The starting design was an 80-residue minibinder that lay against its target, an antibiotic biosynthesis monooxygenase from Actinomycetes, using its first and third helices and the loop after helix 1. All structures and outcomes here were computed, so "better" and "worse" reflect predictions and not measured affinities.

Target sequence: MSDTLSAVPEPDEAKDRRQAASPKEYPGPIVFTVRLRARPDKIEAAERALEKIAGPIRANPDCLEFRVFQDRENPHLFTLLEHWVSVQAVTTHGQRDYMAEYMATKHLIFEDMSGEPVQEIHPLNAAPRAERQPGHGQRR

Starting binder: DDELKEEIEEIIEQMLIEIFFGPVESPEEIEDFIEFLLEIIEEIEDVPDMYELKELLEQLLGMLEKIKKVMKEEEEEEED

Co-folded model of the target and the binder:
């Protein structure tokens, strides 16, 4: 009875709250997808507004990715992909004068706006698909 | 405590979504967000180990105040 039975560690059930990011750098990193629809006569204004903020945003070292897409068939539709090192980086960025101007006036340019925080799926991000995955494009 | 931190973190993300991507068109809507954030800050004021989350909430307040100021300036320009 001098076995190590009492030393067998139980499963660490306190770790089932792994949904949150690291406690030291909260929260981060964070990824958004954004969808915007320009008002009927505002396509060029939308293009200029997004171009005006994109340069300063991309120059921010805390912005890991900022991409702007315009739909090929409907030029009123824009999609953004934003990747920031942390929520703090996003809030600091939002306090910049150019962002305050954009956020205060975007309703004059866009009639529909939405954004979603998203999580990158590890299989798509973990390795380039140049490796041996001939069956990975598995037919669904 | 980690559960409270996670709850505040979710609130901050929701506020970011509403501020950056919501259909906010008026200073009054901005004030509603400000009041909500102030309630959260007051609720956690005495909770230990919340200084980073409190700082983020205060940064959101600063952002909202700037947006409100710009919106009011535009309303005054239209009047002329």
């Amino acid at each position: 009875m001098s076995d190590t039975l009492s030393a067998v560690p139980e499963p660490d059930e306190a770790k089932d709250r792994r949904q949150a990011a690291s406690p030291k750098e909260y929260p981060g990193p964070i990824v958004f997808t954004v969808r915007l629809r320009a008002r009927p006569d505002k396509i060029e204004a939308a293009e200029r507004a997004l171009e005006k903020i994109a340069g300063p945003i991309r120059a921010n070292p805390d912005c890991l990715e900022f991409r702007v897409f315009q739909d090929r068939e409907n030029p009123h539709l824009f999609t953004l992909l934003e990747h920031w090192v942390s929520v703090q980086a996003v809030t600091t960025h939002g306090q910049r004068d150019y962002m305050a101007e954009y956020m205060a006036t975007k309703h004059l340019i866009f009639e529909d706006m939405s954004g979603e925080p998203v999580q990158e799926i590890h299989p798509l991000n973990a390795a380039p698909r140049a490796e041996r995955q001939p069956g990975h494009g598995q037919r669904r | 405590d980690d559960e409270l931190k996670e709850e505040i973190e979710e609130i901050i993300e929701q506020m970011l979504i509403e501020i950056f991507f919501g259909p906010v068109e008026s200073p009054e809507e901005i004030e509603d967000f400000i009041e909500f954030l102030l309630e959260i800050i007051e609720e956690i004021e005495d909770v230990p180990d919340m200084y980073e989350l409190k700082e983020l909430l205060e940064q959101l307040l600063g952002m909202l105040e700037k947006i409100k100021k710009v919106m009011k300036e535009e309303e005054e320009e239209e009047e002329d």

From binder helix 1, Phe21 rested on the target's strands at Phe32, Val34, Ser114 and Gly115, and Phe20 on its helical residues Val90, His93, Gly94, Met99 and Met103. Binder helix 3 ran along the target from Val87 to Thr105, with a salt bridge from binder Lys66 to target Asp97. Each variant was made from the best design so far, called the template, and compared with it.

The first variant combined Glu9Met and Phe21Arg. Glu9 had touched target Tyr26, and Phe21 the strands. Per the model, binding moved downward. Met9 met target Pro27 and Val87, while Arg21 lay against target Met113 and Ser114, away from Phe32 and Val34. Leaving that hydrophobic patch uncovered was a likely cost, and neither edit was kept.

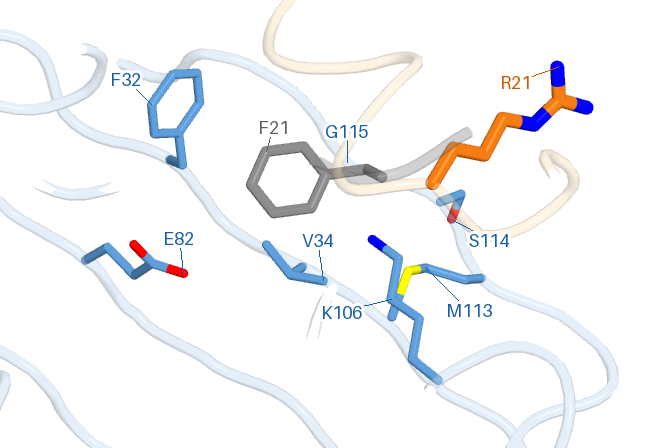
Phe21Arg near target Phe32, Val34 and Ser114, with the old side chain gray, the new one orange and target residues blue. Throughout, dashed lines are the polar contacts of just the one model drawn; a bond that most other predictions lack is treated as absent in the text.

Glu9Arg came with Glu52Asn. Glu9 had leaned on target Tyr26, and Glu52 had only grazed target Lys24. The change was predicted to help binding, and the variant became the template. Arg9 lay along target Tyr26 and Pro27, with a backbone hydrogen bond to Tyr26, and Asn52 hydrogen-bonded to target Glu25. Removing negative charge near this glutamate plausibly helped too.

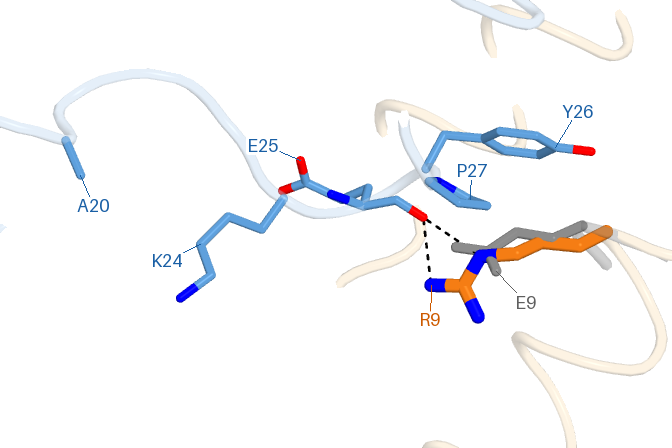
Glu9Arg beside target Glu25, Tyr26 and Pro27.

Pro23Leu, Leu56Met and Ile67Val came next. Pro23 had brushed target Met113; Leu56 had contacted target Tyr26, Val87, Gln88 and Thr91; and Ile67 had sat on target Met103 and Ala104. Modelled association was strongly disfavored relative to the template, which stayed. Leu23 spread over target Lys106, His107 and Phe110 through Met113, but Met56 lost Tyr26. Val67 kept the same partners with a smaller side chain. Thinner packing along helix 3 may have outweighed the loop's gains.

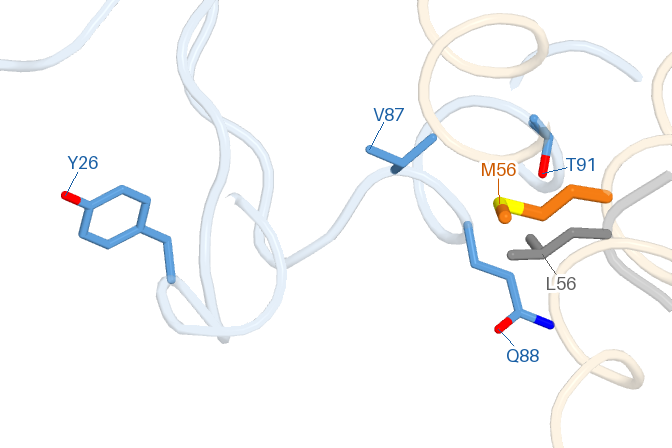
Leu56Met with target Tyr26, Val87, Gln88 and Thr91.

Another variant carried Lys5Arg, Glu6Arg and Gln59Asn. Lys5 and Glu6 had no lasting target contact, while Gln59 hydrogen-bonded to target Thr91 and, through backbone, Gln95. Together they produced tighter predicted binding and were carried forward. Asn59 bonded to both partners, Arg5 skimmed target Glu25, and Arg6 remained free. Binder Arg9 gained a salt bridge to that glutamate, so a more positive helix 1 may have suited the target's loop.

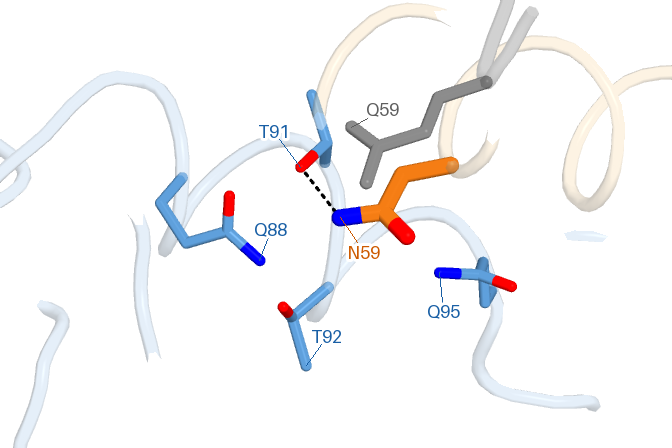
Gln59Asn beside target Thr91 and Gln95.

Leu16Ile was paired with Gly62Asn. Leu16 had rested on target Thr91, and Gly62 had scarcely reached target Gln95. Computed binding moved upward, and both edits joined the template. Ile16 added contact with target Phe32, and Asn62 hydrogen-bonded to Gln95. Either could have helped, and replacing glycine may also have steadied the helix.

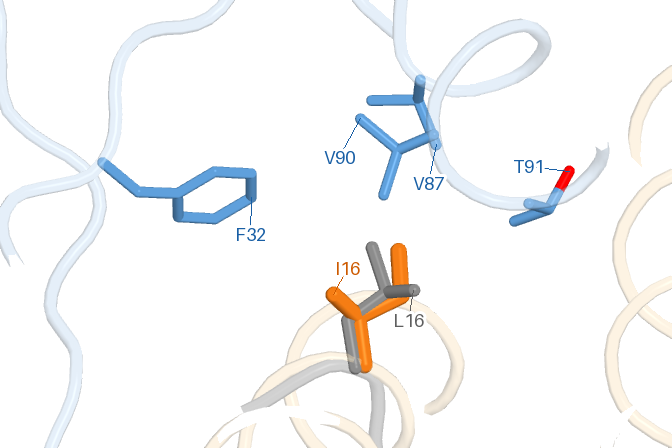
Leu16Ile with target Phe32, Val90 and Thr91.

Phe21Tyr and Leu56Met altered the ring on the target's strands and the leucine spanning target Tyr26 to Thr91. The change was predicted to be neutral for binding and was not kept. Tyr21 retained the ring's contacts and added hydrogen bonds to target Glu82 and the Ser114 backbone, while Met56 again lost Tyr26. Gains and losses may have cancelled.

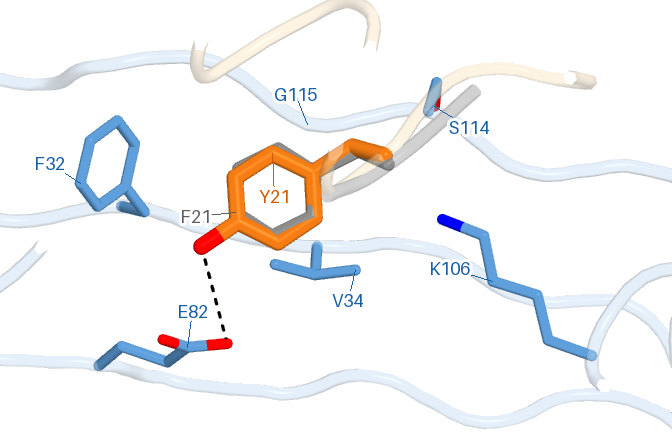
Phe21Tyr with target Phe32, Val34, Glu82 and Ser114.

Glu25Lys came with Val70Ile. The binder's own Glu25 had touched target His107, and Val70 had lain on target Ala100, Glu101 and Ala104. Predicted association was heavily disfavored, and the template stood. Lys25 found no stable partner, whereas Ile70 kept the valine's. A positive charge probably sat poorly near target Lys106 and His107, though the bulkier Ile70 could have contributed.

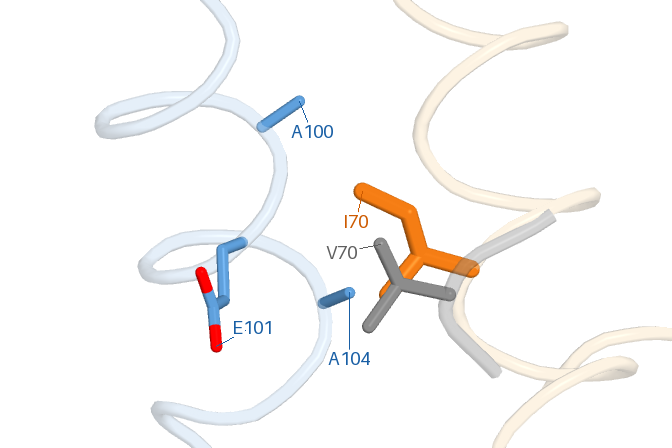
Val70Ile against target Ala100, Glu101 and Ala104.

Phe21Tyr was then combined with Val70Ile, changing the contacts on the target's strands and around its Ala104. The pair produced looser modelled binding and was dropped. Tyr21 bonded to target Glu82 but lost Ser114, Ile70 gained no partner, and the binder shifted on the target. Added bulk at both sites may have disturbed the fit.

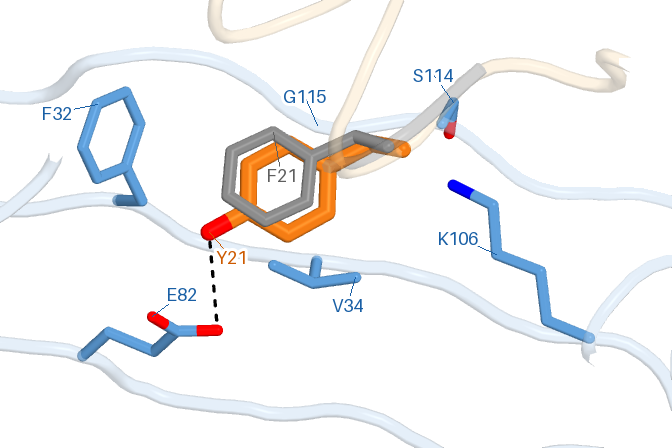
Phe21Tyr with target Phe32, Val34, Glu82 and Gly115.

Phe21Glu and Met63Ala replaced the ring on the strands and a methionine covering target Thr91, Gly94 and Gln95. Per the model, binding moved sharply downward, so the template was unchanged. Glu21 still touched target Phe32 and Val34 but placed its charge near target Glu82, and Ala63 fell short of Thr91. Repulsion and lost hydrophobic packing were both likely costs.

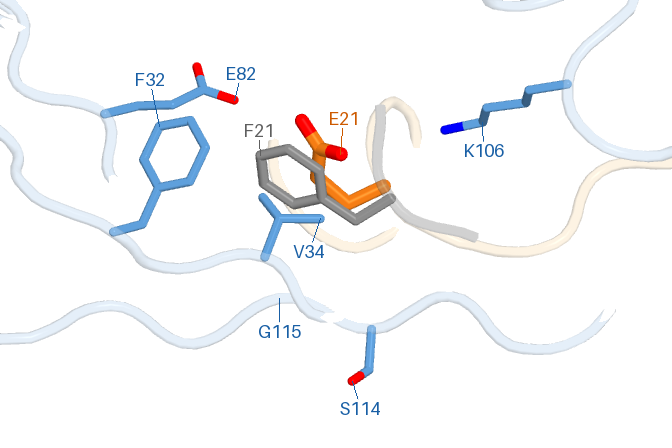
Phe21Glu near target Phe32, Val34 and Glu82.

Glu13Met and Pro23Leu changed residues that had only brushed target Tyr26 and Met113, respectively. The change was predicted to help binding, and both edits were adopted. Met13 settled on target Tyr26, Ile30 and Phe32, and Leu23 again covered target Lys106, His107 and Phe110 through Met113. Both apparently filled unused surface with nonpolar side chains. This suggested that the earlier loss with Leu23 owed more to its companions, perhaps Ile67Val.

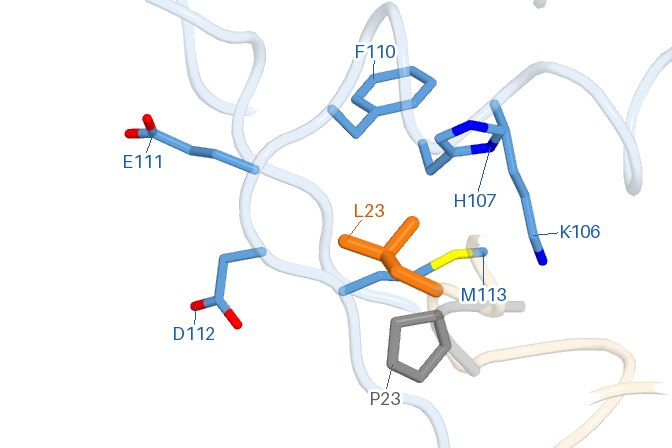
Pro23Leu with target Lys106, His107, Phe110 and Met113.

Phe20Met, Leu23Phe and Lys66Ile followed. Phe20 had lain among target residues from Val90 to Met103, Leu23 had covered its newly won patch, and Lys66 had bonded to target Asp97 and the Gln95 backbone. Computed association was strongly disfavored, and no edit was kept. Met20 lost target His93, Gly94 and Met99, Phe23 lost target Lys106, and Ile66 could form neither of the lysine's bonds. The salt bridges from binder Arg5 and Arg9 to target Glu25 also vanished, leaving several plausible causes.

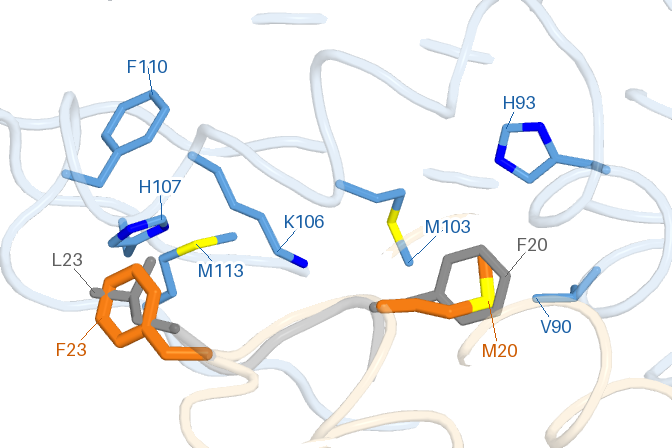
Leu23Phe and Phe20Met with target Val90, His93, Met103, Lys106 and Phe110.

Phe21Tyr, Val24Pro and Leu56Met were tried together. Phe21 had covered target Phe32, Val34 and Gly115, Val24 had grazed target His107, and Leu56 had held its usual contacts, including target Tyr26. They produced roughly equivalent predicted binding, and the template stayed. Tyr21 bonded to target Glu82, Pro24 remained peripheral, and Met56 lost Tyr26, apparently another even trade.

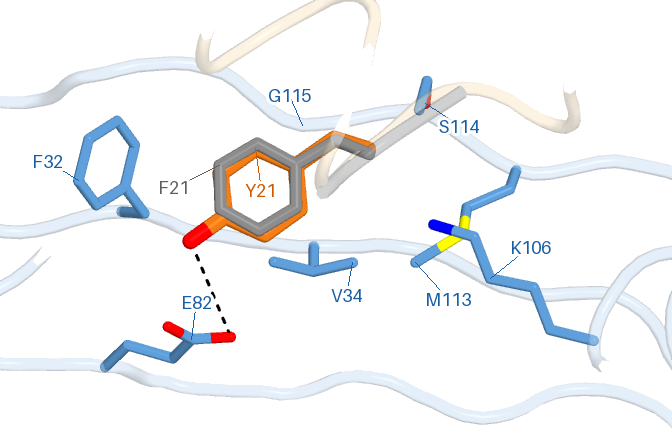
Phe21Tyr beside target Phe32, Val34 and Glu82.

Met63Ser and Lys66Tyr replaced the methionine over target Thr91, Gly94 and Gln95 and the lysine paired with target Asp97. Modelled binding moved downward, and the variant was set aside. Ser63 hydrogen-bonded to the Thr91 backbone but packed only against Gly94, while Tyr66 bonded to Asp97 and touched target Ala100. These hydrogen bonds seemed a poor exchange for a salt bridge and the methionine's bulk.

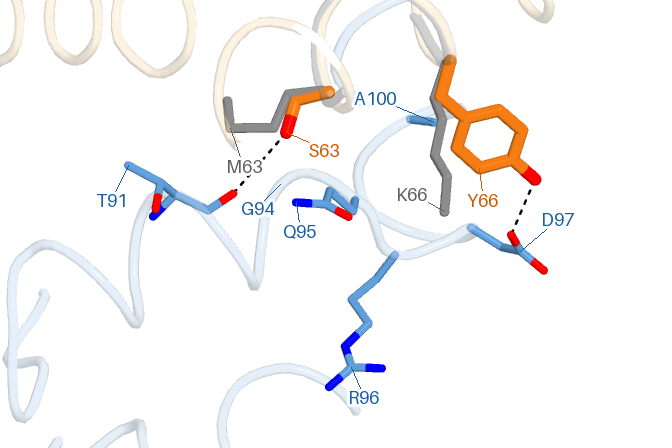
Met63Ser and Lys66Tyr with target Thr91, Gly94, Gln95 and Asp97, the old binder laid onto the new pose.

Phe21Tyr and Val70Ile returned on the current template, where Phe21 sat on the strands and Val70 on target Ala100 and Ala104. The change was predicted to be neutral and was not adopted. Tyr21 bonded to target Glu82, and Ile70 reached target Glu101. The added loop and helix 1 contacts may have made this template more tolerant of the pair than the earlier one.

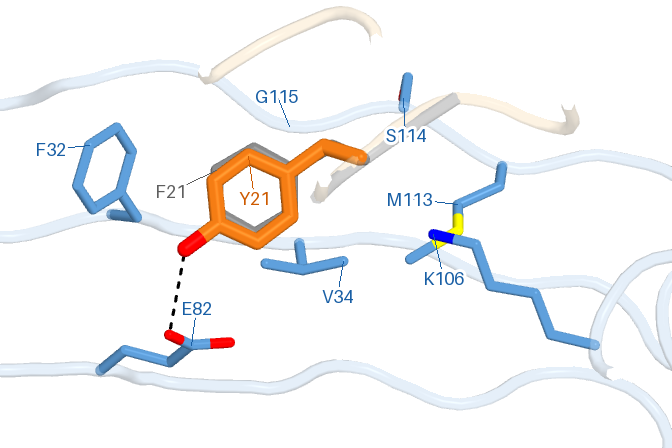
Phe21Tyr with target Phe32, Val34, Glu82 and Gly115.

Phe21Asn, Leu53Lys and Val70Ile changed residues that had touched the target's strands, its Glu25, and its Ala100 and Ala104, respectively. Predicted association was strongly disfavored, and the template stood. The binder could not be placed reliably, so no new contacts could be read. Since Ile70 had just been tolerated, suspicion fell on the lost ring or on Lys53.

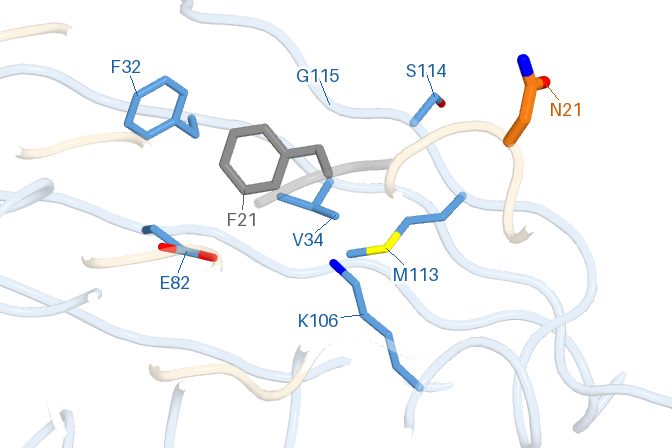
Phe21Asn laid onto the earlier design's pose, near target Phe32, Val34 and Gly115.

Met13Leu came with Glu74Leu. Met13 had contacted target Tyr26, Ile30 and Phe32, and Glu74 had sat near the like-charged target Glu101. The pair produced much looser modelled binding and was discarded. Leu13 missed Ile30, Leu74 hardly reached target Thr105, and binder Arg5 and Arg9 lost their salt bridges to target Glu25. Methionine's longer, flexible chain may have seated helix 1 better, and removing the apparent repulsion did not compensate.

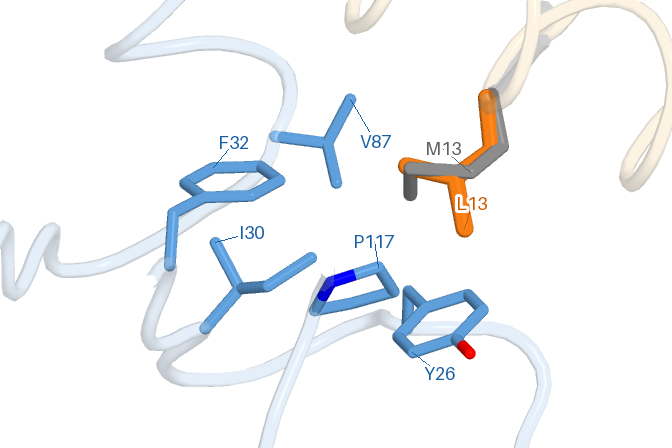
Met13Leu with target Tyr26, Ile30 and Phe32.

Phe21Lys and Met63Tyr replaced the ring on target Phe32, Val34 and Gly115 and the methionine on target Thr91, Gly94 and Gln95. Per the model, binding moved steeply downward, and neither edit was kept. No trustworthy placement emerged, so contacts offered no explanation. A charge on the hydrophobic patch or a bulky ring against the target helix could each have been responsible.

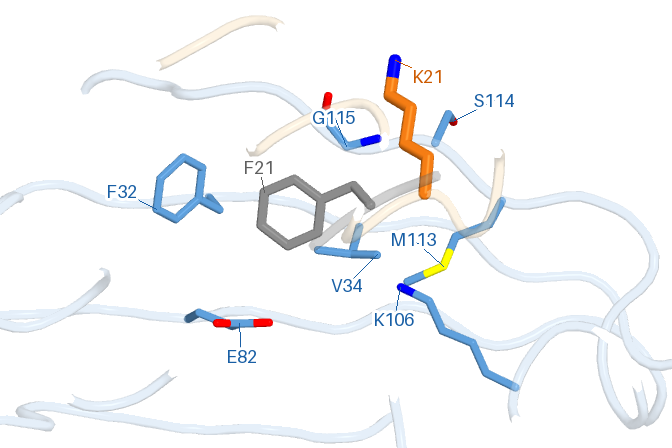
Phe21Lys laid onto the earlier design's pose, near target Phe32, Val34 and Glu82.

The best design was the template formed with Glu13Met and Pro23Leu, which also carried Lys5Arg, Glu6Arg, Glu9Arg, Leu16Ile, Glu52Asn, Gln59Asn and Gly62Asn. It was predicted to bind far better than the start, with a confidently modelled interface.

Final binder: DDELRREIREIIMQMIIEIFFGLVESPEEIEDFIEFLLEIIEEIEDVPDMYNLKELLENLLNMLEKIKKVMKEEEEEEED

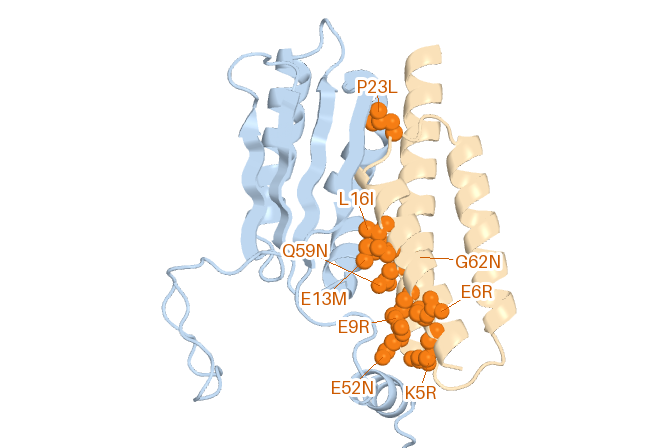
The final complex, with the target pale blue, the binder pale orange and side chains that differ from the start as orange spheres.

Because edits always came in groups, the preferences at single positions were inferences. The predictions favored a hydrophobic center: binder Phe20 against target Val90 to Met103, and an aromatic ring at binder position 21 over target Phe32 and Val34. Tyrosine there was usually tolerated without gain, whereas every variant with Arg, Lys, Glu or Asn fared worse. Around this center they favored binder Met13 reaching target Ile30, and Leu23 covering the target from Lys106 to Met113.

At the edges, the predictions favored arginines at binder positions 5 and 9 facing target Glu25, and the binder's own Glu25 beside target His107. Along binder helix 3 they favored Asn59 and Asn62 bonding to target Gln95, Lys66 pairing with target Asp97, and medium-sized nonpolar side chains at Leu56, Met63, Ile67 and Val70. They argued against variants that shrank binder positions 63 or 67, gave up the Lys66 salt bridge, or put a charge on the target's hydrophobic strand patch.